Scientist: The target is a bacterial polymer-forming cytoskeletal protein. Its sequence is: MSSNNNSKNVLNSDVELSGTLRFAGELTFDGKLDGDIHSDGMLNLGDNAVVKGNINVHSITVRGRINGNITAKEKIDIKAKTELFGDIRAPRLVMEEGVTFVGQTEVNPSKVSPTPPPQPRPGESPKPVGSGKPGGF

The starting binder is a 63-residue miniprotein: EEFISFRVRLNFDGGTTIELEPEMPVSEMRRFLRRLERSASSESMRRFYREFLREFRRRLRRR

The two are predicted to dock like this:
């Protein structure tokens, strides 16, 4: 249990709500929610999390029990003992041993942005192609 | 059974912001808030409780 760093951004297991949760930044949610979660940030679901509804975030670490669909713009990471019922969609999916998952999966890594090529020299103009590799300058 | 709906917005240090739009029976909301009053020990949970309670009471007065 990490009590020093990010504990101030935790909604603990005493939270039990129906409705919509939106957040920015990083949130650890360990309570019960019947409804939707929306963010462009990172969601961490704790061991006691129970979510019924749809989750749309940038990235997510999943624990607990989820009934509904998860869409992540970067990654879905599903930890052991998680029970997930519904469809998941992300460019990258990581799943530990011991997960119960029932549903459909769409993992499309073509959304992964390519690493920019290394810049060989600072003297290259942004437009010309010929000055980037050859020894012309 | 009577439902209540309102908006709660919280801003935390470090840039995390939360917006909740609860919609649930009044009886369940009261039970939830009673639980939080007893258990909220971190600064984040106490701040959450205070703002949530304030908005709940405001919504009840407008009924």
């Amino acid at each position: 249990m990490s009590s020093n760093n990010n504990s101030k951004n935790v909604l603990n297991s005493d939270v039990e709500l129906s409705g919509t949760l939106r957040f920015a930044g990083e949130l650890t949610f360990d309570g019960k929610l019947d409804g939707d979660i929306h963010s462009d940030g990172m969601l961490n679901l704790g061991d006691n999390a129970v979510v019924k509804g749809n989750i749309n975030v940038h990235s997510i670490t999943v624990r607990g029990r989820i009934n509904g669909n998860i869409t992540a713009k970067e990654k879905i990471d599903i930890k052991a003992k998680t029970e997930l019922f519904g469809d998941i969609r992300a460019p990258r999916l990581v799943m530990e041993e011991g997960v119960t998952f029932v549903g459909q999966t769409e993992v499309n890594p073509s959304k992964v942005s390519p690493t920019p090529p290394p810049q060989p020299r600072p003297g290259e103009s942004p437009k010309p192609v010929g000055s980037g590799k050859p020894g012309g300058f | 059974e009577e439902f209540i709906s309102f908006r709660v917005r919280l801003n935390f240090d470090g840039g995390t912001t939360i917006e909740l739009e609860p919609e649930m029976p009044v009886s369940e909301m009261r039970r939830f808030l009673r639980r939080l009053e007893r258990s909220a020990s971190s600064e984040s949970m106490r701040r959450f409780y205070r703002e949530f309670l304030r908005e709940f009471r405001r919504r009840l007065r407008r009924r």

Where does it sit?

Colleague: Along the target's strands and loops from Ser7 to Leu27. The binder's third strand pairs with a target strand, while its two helices cover neighbouring side chains. Every structure and binding outcome here comes from prediction, not measurement. Each variant is built on and compared with the baseline, the best design so far.

Scientist: Take Ile18Met/Glu19Ile/Leu20His/Ser39Asn. On the binder's pairing strand, Ile18 touches target Leu11 and Leu27, Glu19 pairs with target Arg22, and Leu20 meets target Leu17 and Leu21. In the first helix, Ser39 hydrogen-bonds to target Asp14. Does binding go down?

Colleague: Yes, predicted binding drops sharply, with no reliable pose. Polar histidine between leucines is a plausible cause, though it is not isolated.

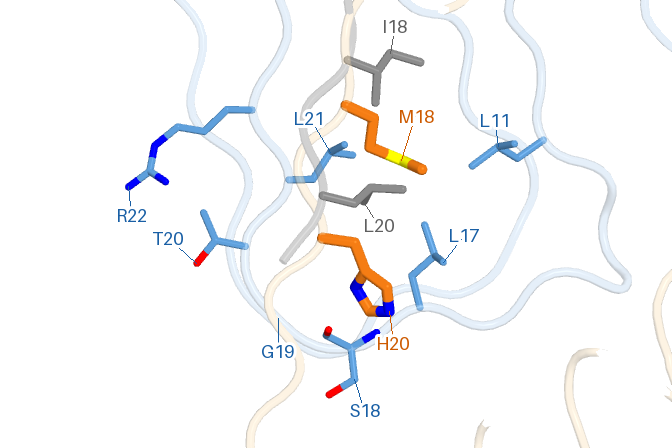
Ile18Met and Leu20His near target Leu11, Leu17 and Leu21, with old side chains gray, new ones orange and target residues blue. Dashes in these pictures mark polar contacts in a single prediction; only those that persist from model to model count as bonds in the text.

Scientist: Binder Glu19 holds target Arg22 through its backbone. Would you estimate that Glu19Trp improves, impairs or maintains binding?

Colleague: It likely maintains it. Tryptophan keeps the backbone bond and lies against target Arg22, Phe23 and Ala24. That extra surface apparently adds little.

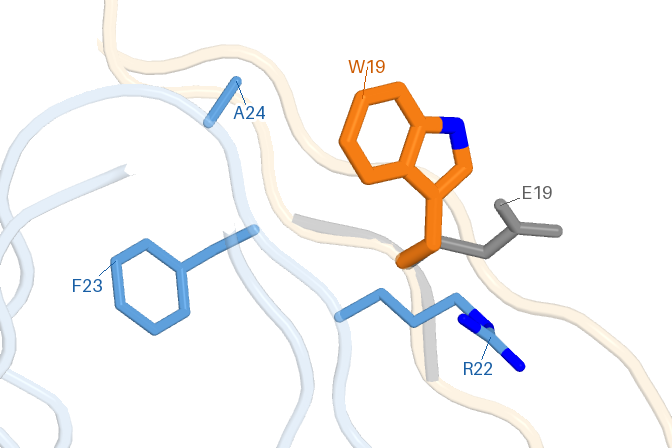
Glu19Trp beside target Arg22, Phe23 and Ala24.

Scientist: Phe12, on the binder's second strand, grazes target Lys8 and Asn9. Is Phe12Met expected to keep, gain or lose binding?

Colleague: It is expected to keep it. Flexible methionine settles against target Asn9, perhaps too peripheral a contact to matter alone.

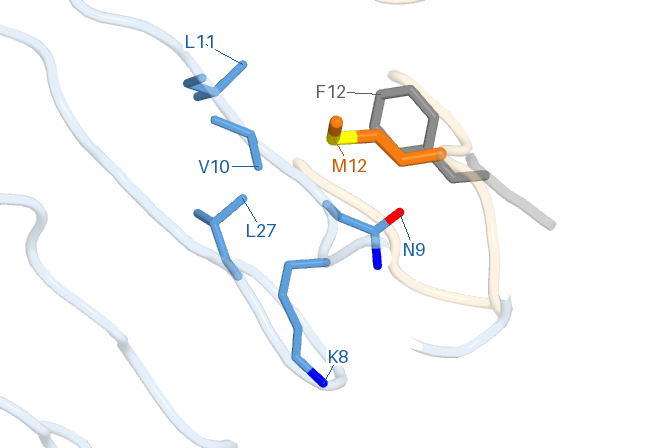
Phe12Met near target Lys8, Asn9 and Val10.

Scientist: Consider Glu19Lys/Glu21Pro/Leu36Tyr/Met45Phe. The glutamates pair with target Arg22 and Thr20, Leu36 touches target Asp14, and second-helix Met45 covers target Leu11, Asn12 and Val15. Does this strengthen or weaken binding?

Colleague: It is predicted to weaken it greatly, leaving the placement uncertain. Proline lacks the amide hydrogen used in strand pairing, and the aromatics may crowd the helices.

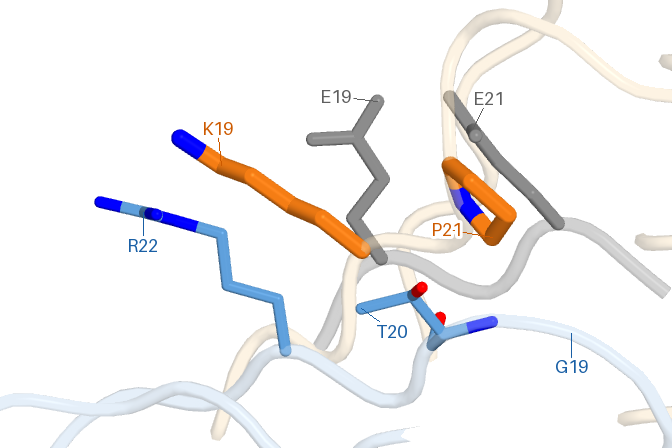
Glu19Lys and Glu21Pro opposite target Thr20 and Arg22.

Scientist: Binder Asp13 skims target Lys8 and Asn9, Gly15 skims target Ala24, and Glu19 pairs with target Arg22. Arg35 bonds to target Asp14 and forms a salt bridge with target Glu16. Does Asp13Gly/Gly15Ser/Glu19Gln/Arg35Met improve recognition?

Colleague: No, predicted recognition worsens severely, and no dependable complex emerges. Removing the positive charge facing two acidic residues may contribute.

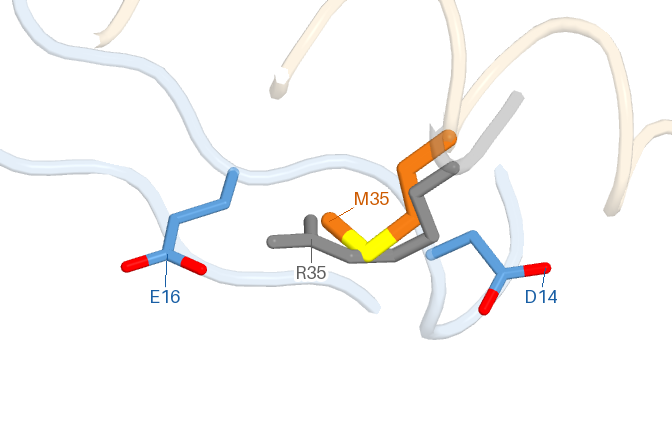
Arg35Met, overlaid on the earlier design's pose, near target Asp14 and Glu16.

Scientist: Asp13Ala/Thr17Ser/Ile18Leu/Ser44Ile revisits Asp13 and Ile18. It also changes Thr17, which pairs with target Ala24, and second-helix Ser44, which bonds to target Lys8's backbone. Does binding fall?

Colleague: Yes, predicted binding falls. Ser17 keeps its pairing and Leu18 adds target Leu21, but Ile44 cannot make serine's bond. Binder Glu23 and Met24 lose target Ser18 and Leu17, suggesting that the strand's end loosens.

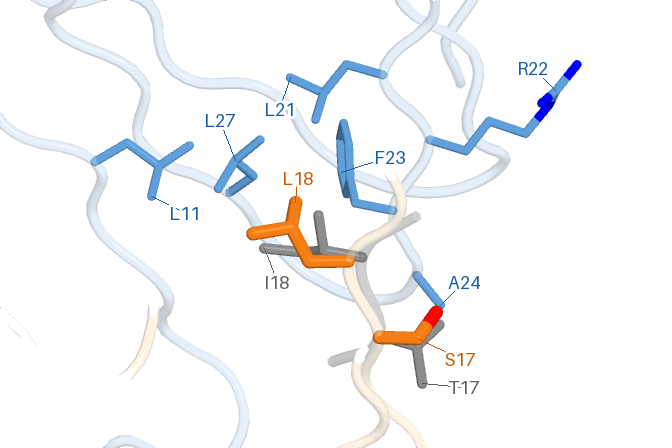
Ile18Leu and Thr17Ser near target Leu11, Leu21, Ala24 and Leu27.

Scientist: Binder Pro22 brushes target Leu17, Ser18 and Gly19, while Phe52 rests on that leucine. What is your estimate for Pro22Phe/Phe52Glu?

Colleague: It likely impairs binding badly, with no trustworthy pose. Glutamate would put a charge against a hydrophobic patch, and losing proline may reshape the strand.

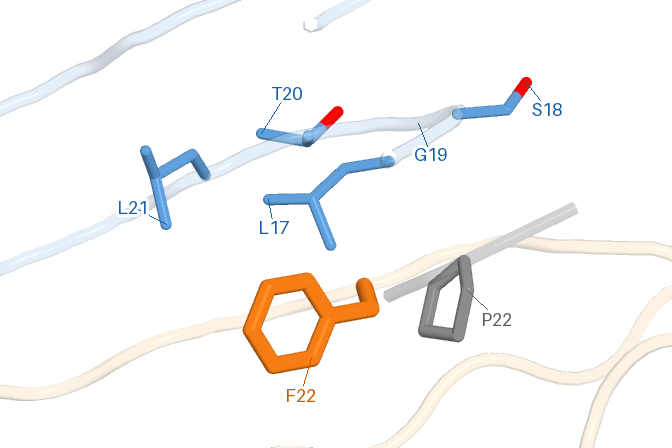
Pro22Phe beside target Leu17, Ser18 and Gly19.

Scientist: Phe32, in the binder's first helix, covers target Val15 and Leu17. Should Phe32Leu keep, gain or lose binding?

Colleague: It is expected to lose a great deal. Yet leucine retains both contacts and adds target Glu16, so the contacts don't explain the loss.

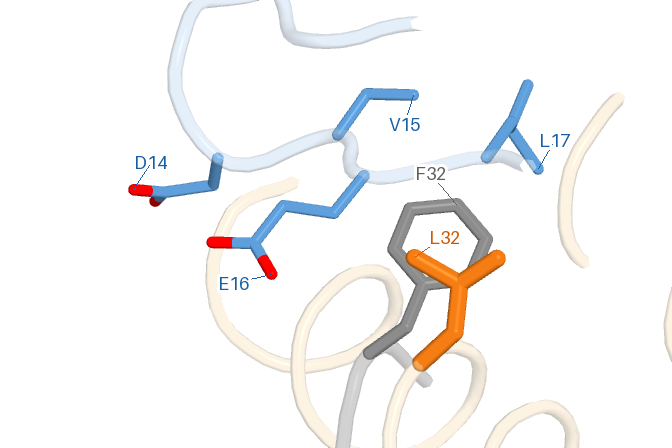
Phe32Leu near target Val15, Glu16 and Leu17.

Scientist: Binder Phe12 lies near target Lys8 and Asn9, and Ile18 against target Leu11 and Leu27. Does Phe12Met/Ile18Leu strengthen or weaken binding?

Colleague: Neither; predicted binding stays about the same. Met12 grazes target Val10, and Leu18 trades target Leu27 for Leu21, probably an even hydrophobic exchange.

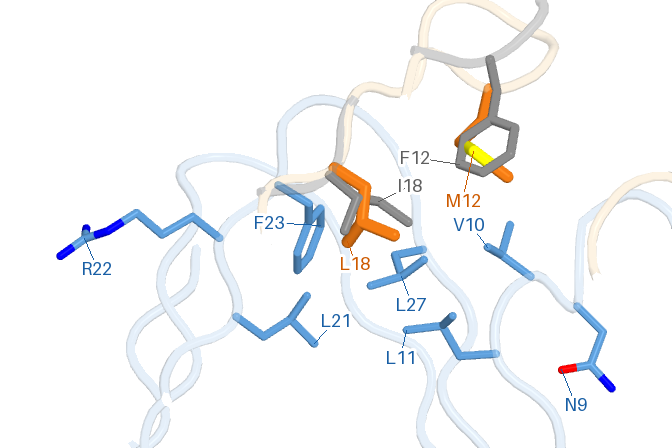
Ile18Leu and Phe12Met near target Val10, Leu11, Leu21 and Leu27.

Scientist: Ile18Leu/Ser44Ile combines that same leucine substitution with replacing the serine bonded to target Lys8. Does recognition improve?

Colleague: No, modelled recognition is far worse. Ile44 meets target Val10, while binder Glu23 and Met24 again lose their contacts. Since Leu18 is tolerated alongside Met12, Ile44 or the combination may shift this baseline's fit.

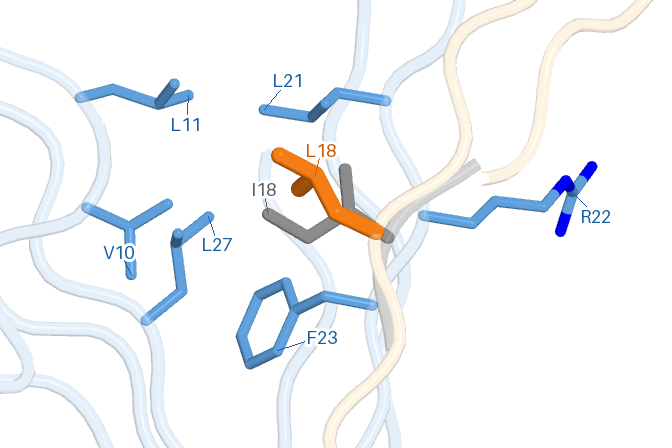
Ile18Leu among target Leu11, Leu21 and Leu27.

Scientist: Binder Glu23 pairs with target Ser18, and Arg35 engages target Asp14 and Glu16. Does binding go down with Glu23Ile/Arg35Val?

Colleague: Yes, predicted binding falls steeply, without a settled pose. Valine cannot supply arginine's salt bridge, although either substitution could be responsible.

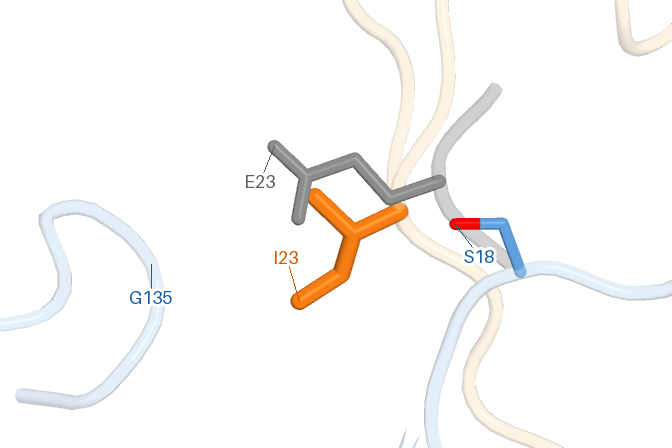
Glu23Ile with target Ser18 and Gly135.

Scientist: Binder Thr16 bonds to target Asn9 and Glu26, while Glu23, Leu36 and Phe52 meet target Ser18, Asp14 and Leu17, respectively. Estimate the effect of Thr16Ser/Glu23Pro/Leu36Ile/Phe52Glu.

Colleague: It likely impairs binding heavily, and the binder cannot be placed with confidence. Two suspects recur: proline at a pairing position and charge at position 52.

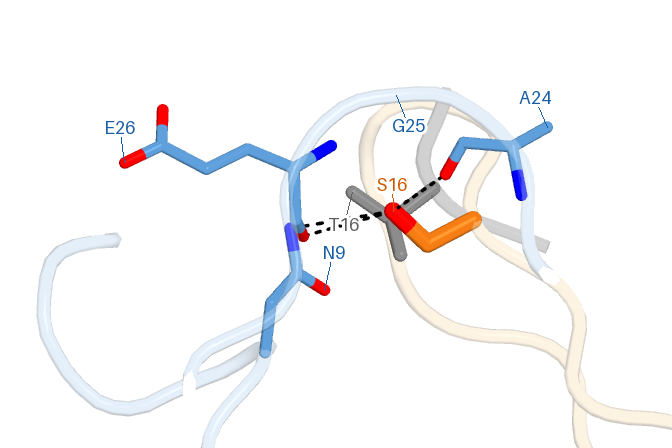
Thr16Ser near target Asn9 and Glu26.

Scientist: Binder Met45 covers target Leu11, Asn12 and Val15, and Phe48 also presses on that leucine. Would Met45Ile/Phe48Leu keep, gain or lose binding?

Colleague: It is expected to gain binding, and replaces the starting design as the baseline. Ile45 retains target Leu11 and Asn12, while Leu48 only brushes target Leu11 and Val15. More compact side chains may seat the helix better, though neither is isolated.

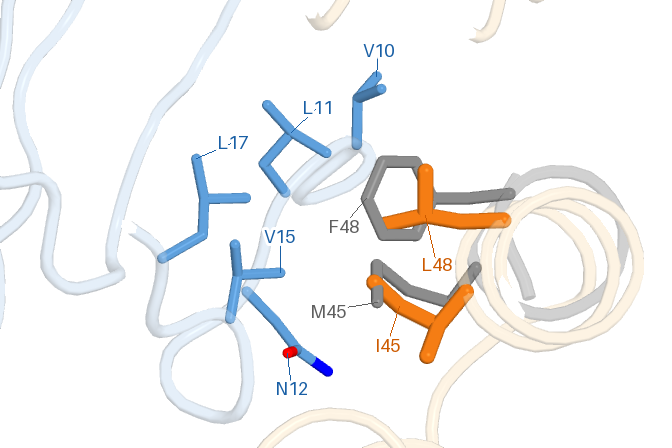
Met45Ile and Phe48Leu near target Leu11, Asn12 and Val15.

Scientist: Now binder Thr16 bonds to target Glu26, and Phe32 covers target Val15, Glu16 and Leu17. Pro22 skims target Ser18 and Gly19, and Leu48 has those light contacts. Does Thr16Ser/Pro22Phe/Phe32His/Leu48Tyr improve recognition?

Colleague: No, predicted recognition worsens greatly, with no convincing pose. Histidine and tyrosine may bring polar groups into a hydrophobic region.

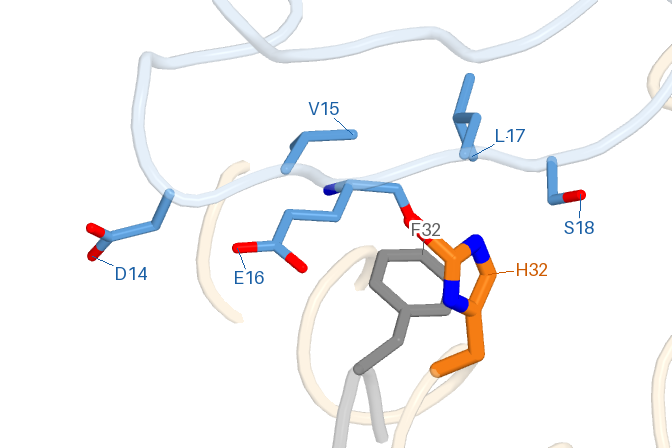
Phe32His near target Val15, Glu16 and Leu17.

Scientist: With binder Phe32 against target Val15, Glu16 and Leu17, does Phe32Leu strengthen or weaken this baseline's binding?

Colleague: It is predicted to strengthen it, and joins the baseline. Leucine keeps target Val15 and Glu16 but releases Leu17. The same substitution hurts the starting design, which differs only at positions 45 and 48, so the helices probably pack as a unit.

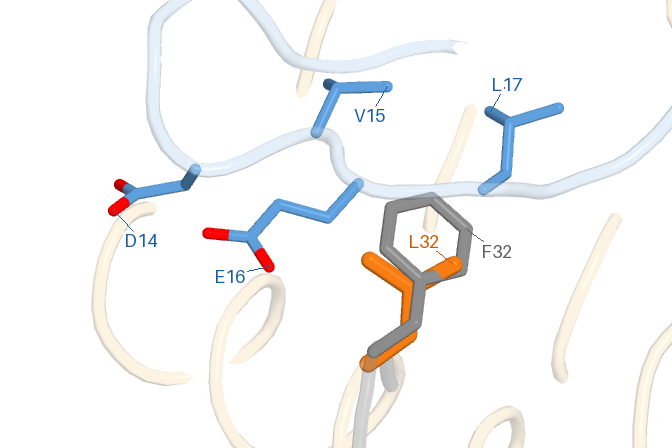
Phe32Leu beside target Asp14 through Leu17.

Scientist: Here binder Phe12 and Asp13 lack steady contacts, Thr16 bonds to target Asn9, and Ser44 grazes target Lys8 through Val10. Does binding go down with Phe12Met/Asp13Ala/Thr16Asp/Ser44Ile?

Colleague: No, predicted binding goes up instead, and all four are kept. Met12 meets target Asn9, and Ala13 brushes target Ser7. Asp16 bonds to target Asn9 and Glu26's backbone and touches target Ala24 and Gly25. Ile44 reaches target Leu11. It may fit now because the helix has changed and serine has no bond to lose, but no single substitution can take the credit.

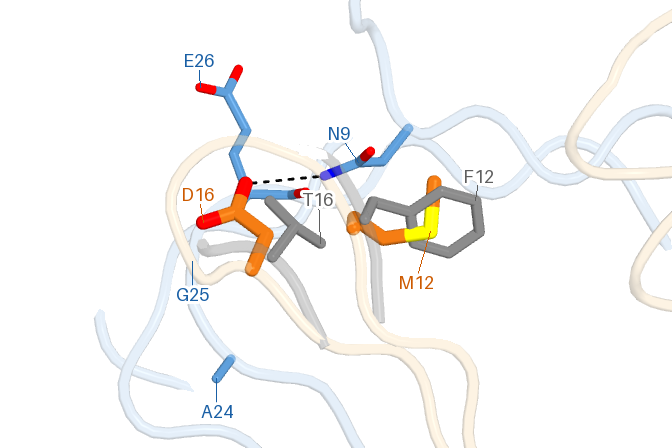
Thr16Asp and Phe12Met near target Asn9, Ala24, Gly25 and Glu26.

Scientist: Which design is best overall?

Colleague: The one carrying Phe12Met/Asp13Ala/Thr16Asp/Phe32Leu/Ser44Ile/Met45Ile/Phe48Leu, with a confidently modelled interface and far better predicted binding than the start: EEFISFRVRLNMAGGDTIELEPEMPVSEMRRLLRRLERSASSEIIRRLYREFLREFRRRLRRR

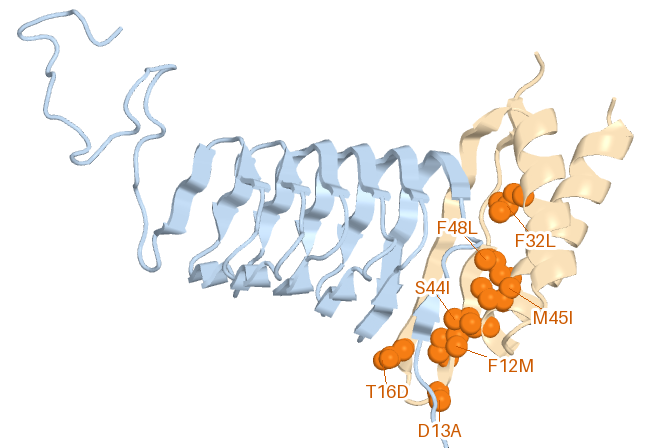
The final complex, target pale blue and binder pale orange, with side chains that differ from the start as orange spheres.

Scientist: What does this target want from a binder?

Colleague: The predictions favor a strand whose positions 17, 19, 21 and 23 pair through the backbone with target Ala24, Arg22, Thr20 and Ser18, preceded by a hydrogen-bonding side chain at 16. Hydrophobic residues at 18, 20 and 24 cover the target's leucines. Binder Arg35 faces the acidic target pair Asp14 and Glu16, with Ser39 also bonding to that aspartate.

They also favor aliphatic side chains at binder positions 32, 44, 45 and 48, around target Leu11, Asn12 and Val15. These appear to work as a set, since Leu32 and Ile44 feature in gains only once Ile45 and Leu48 are present. The changes to avoid, inferred from combined substitutions, are proline at pairing positions, polar or charged residues at 20, 32 or 52, and removal of Arg35.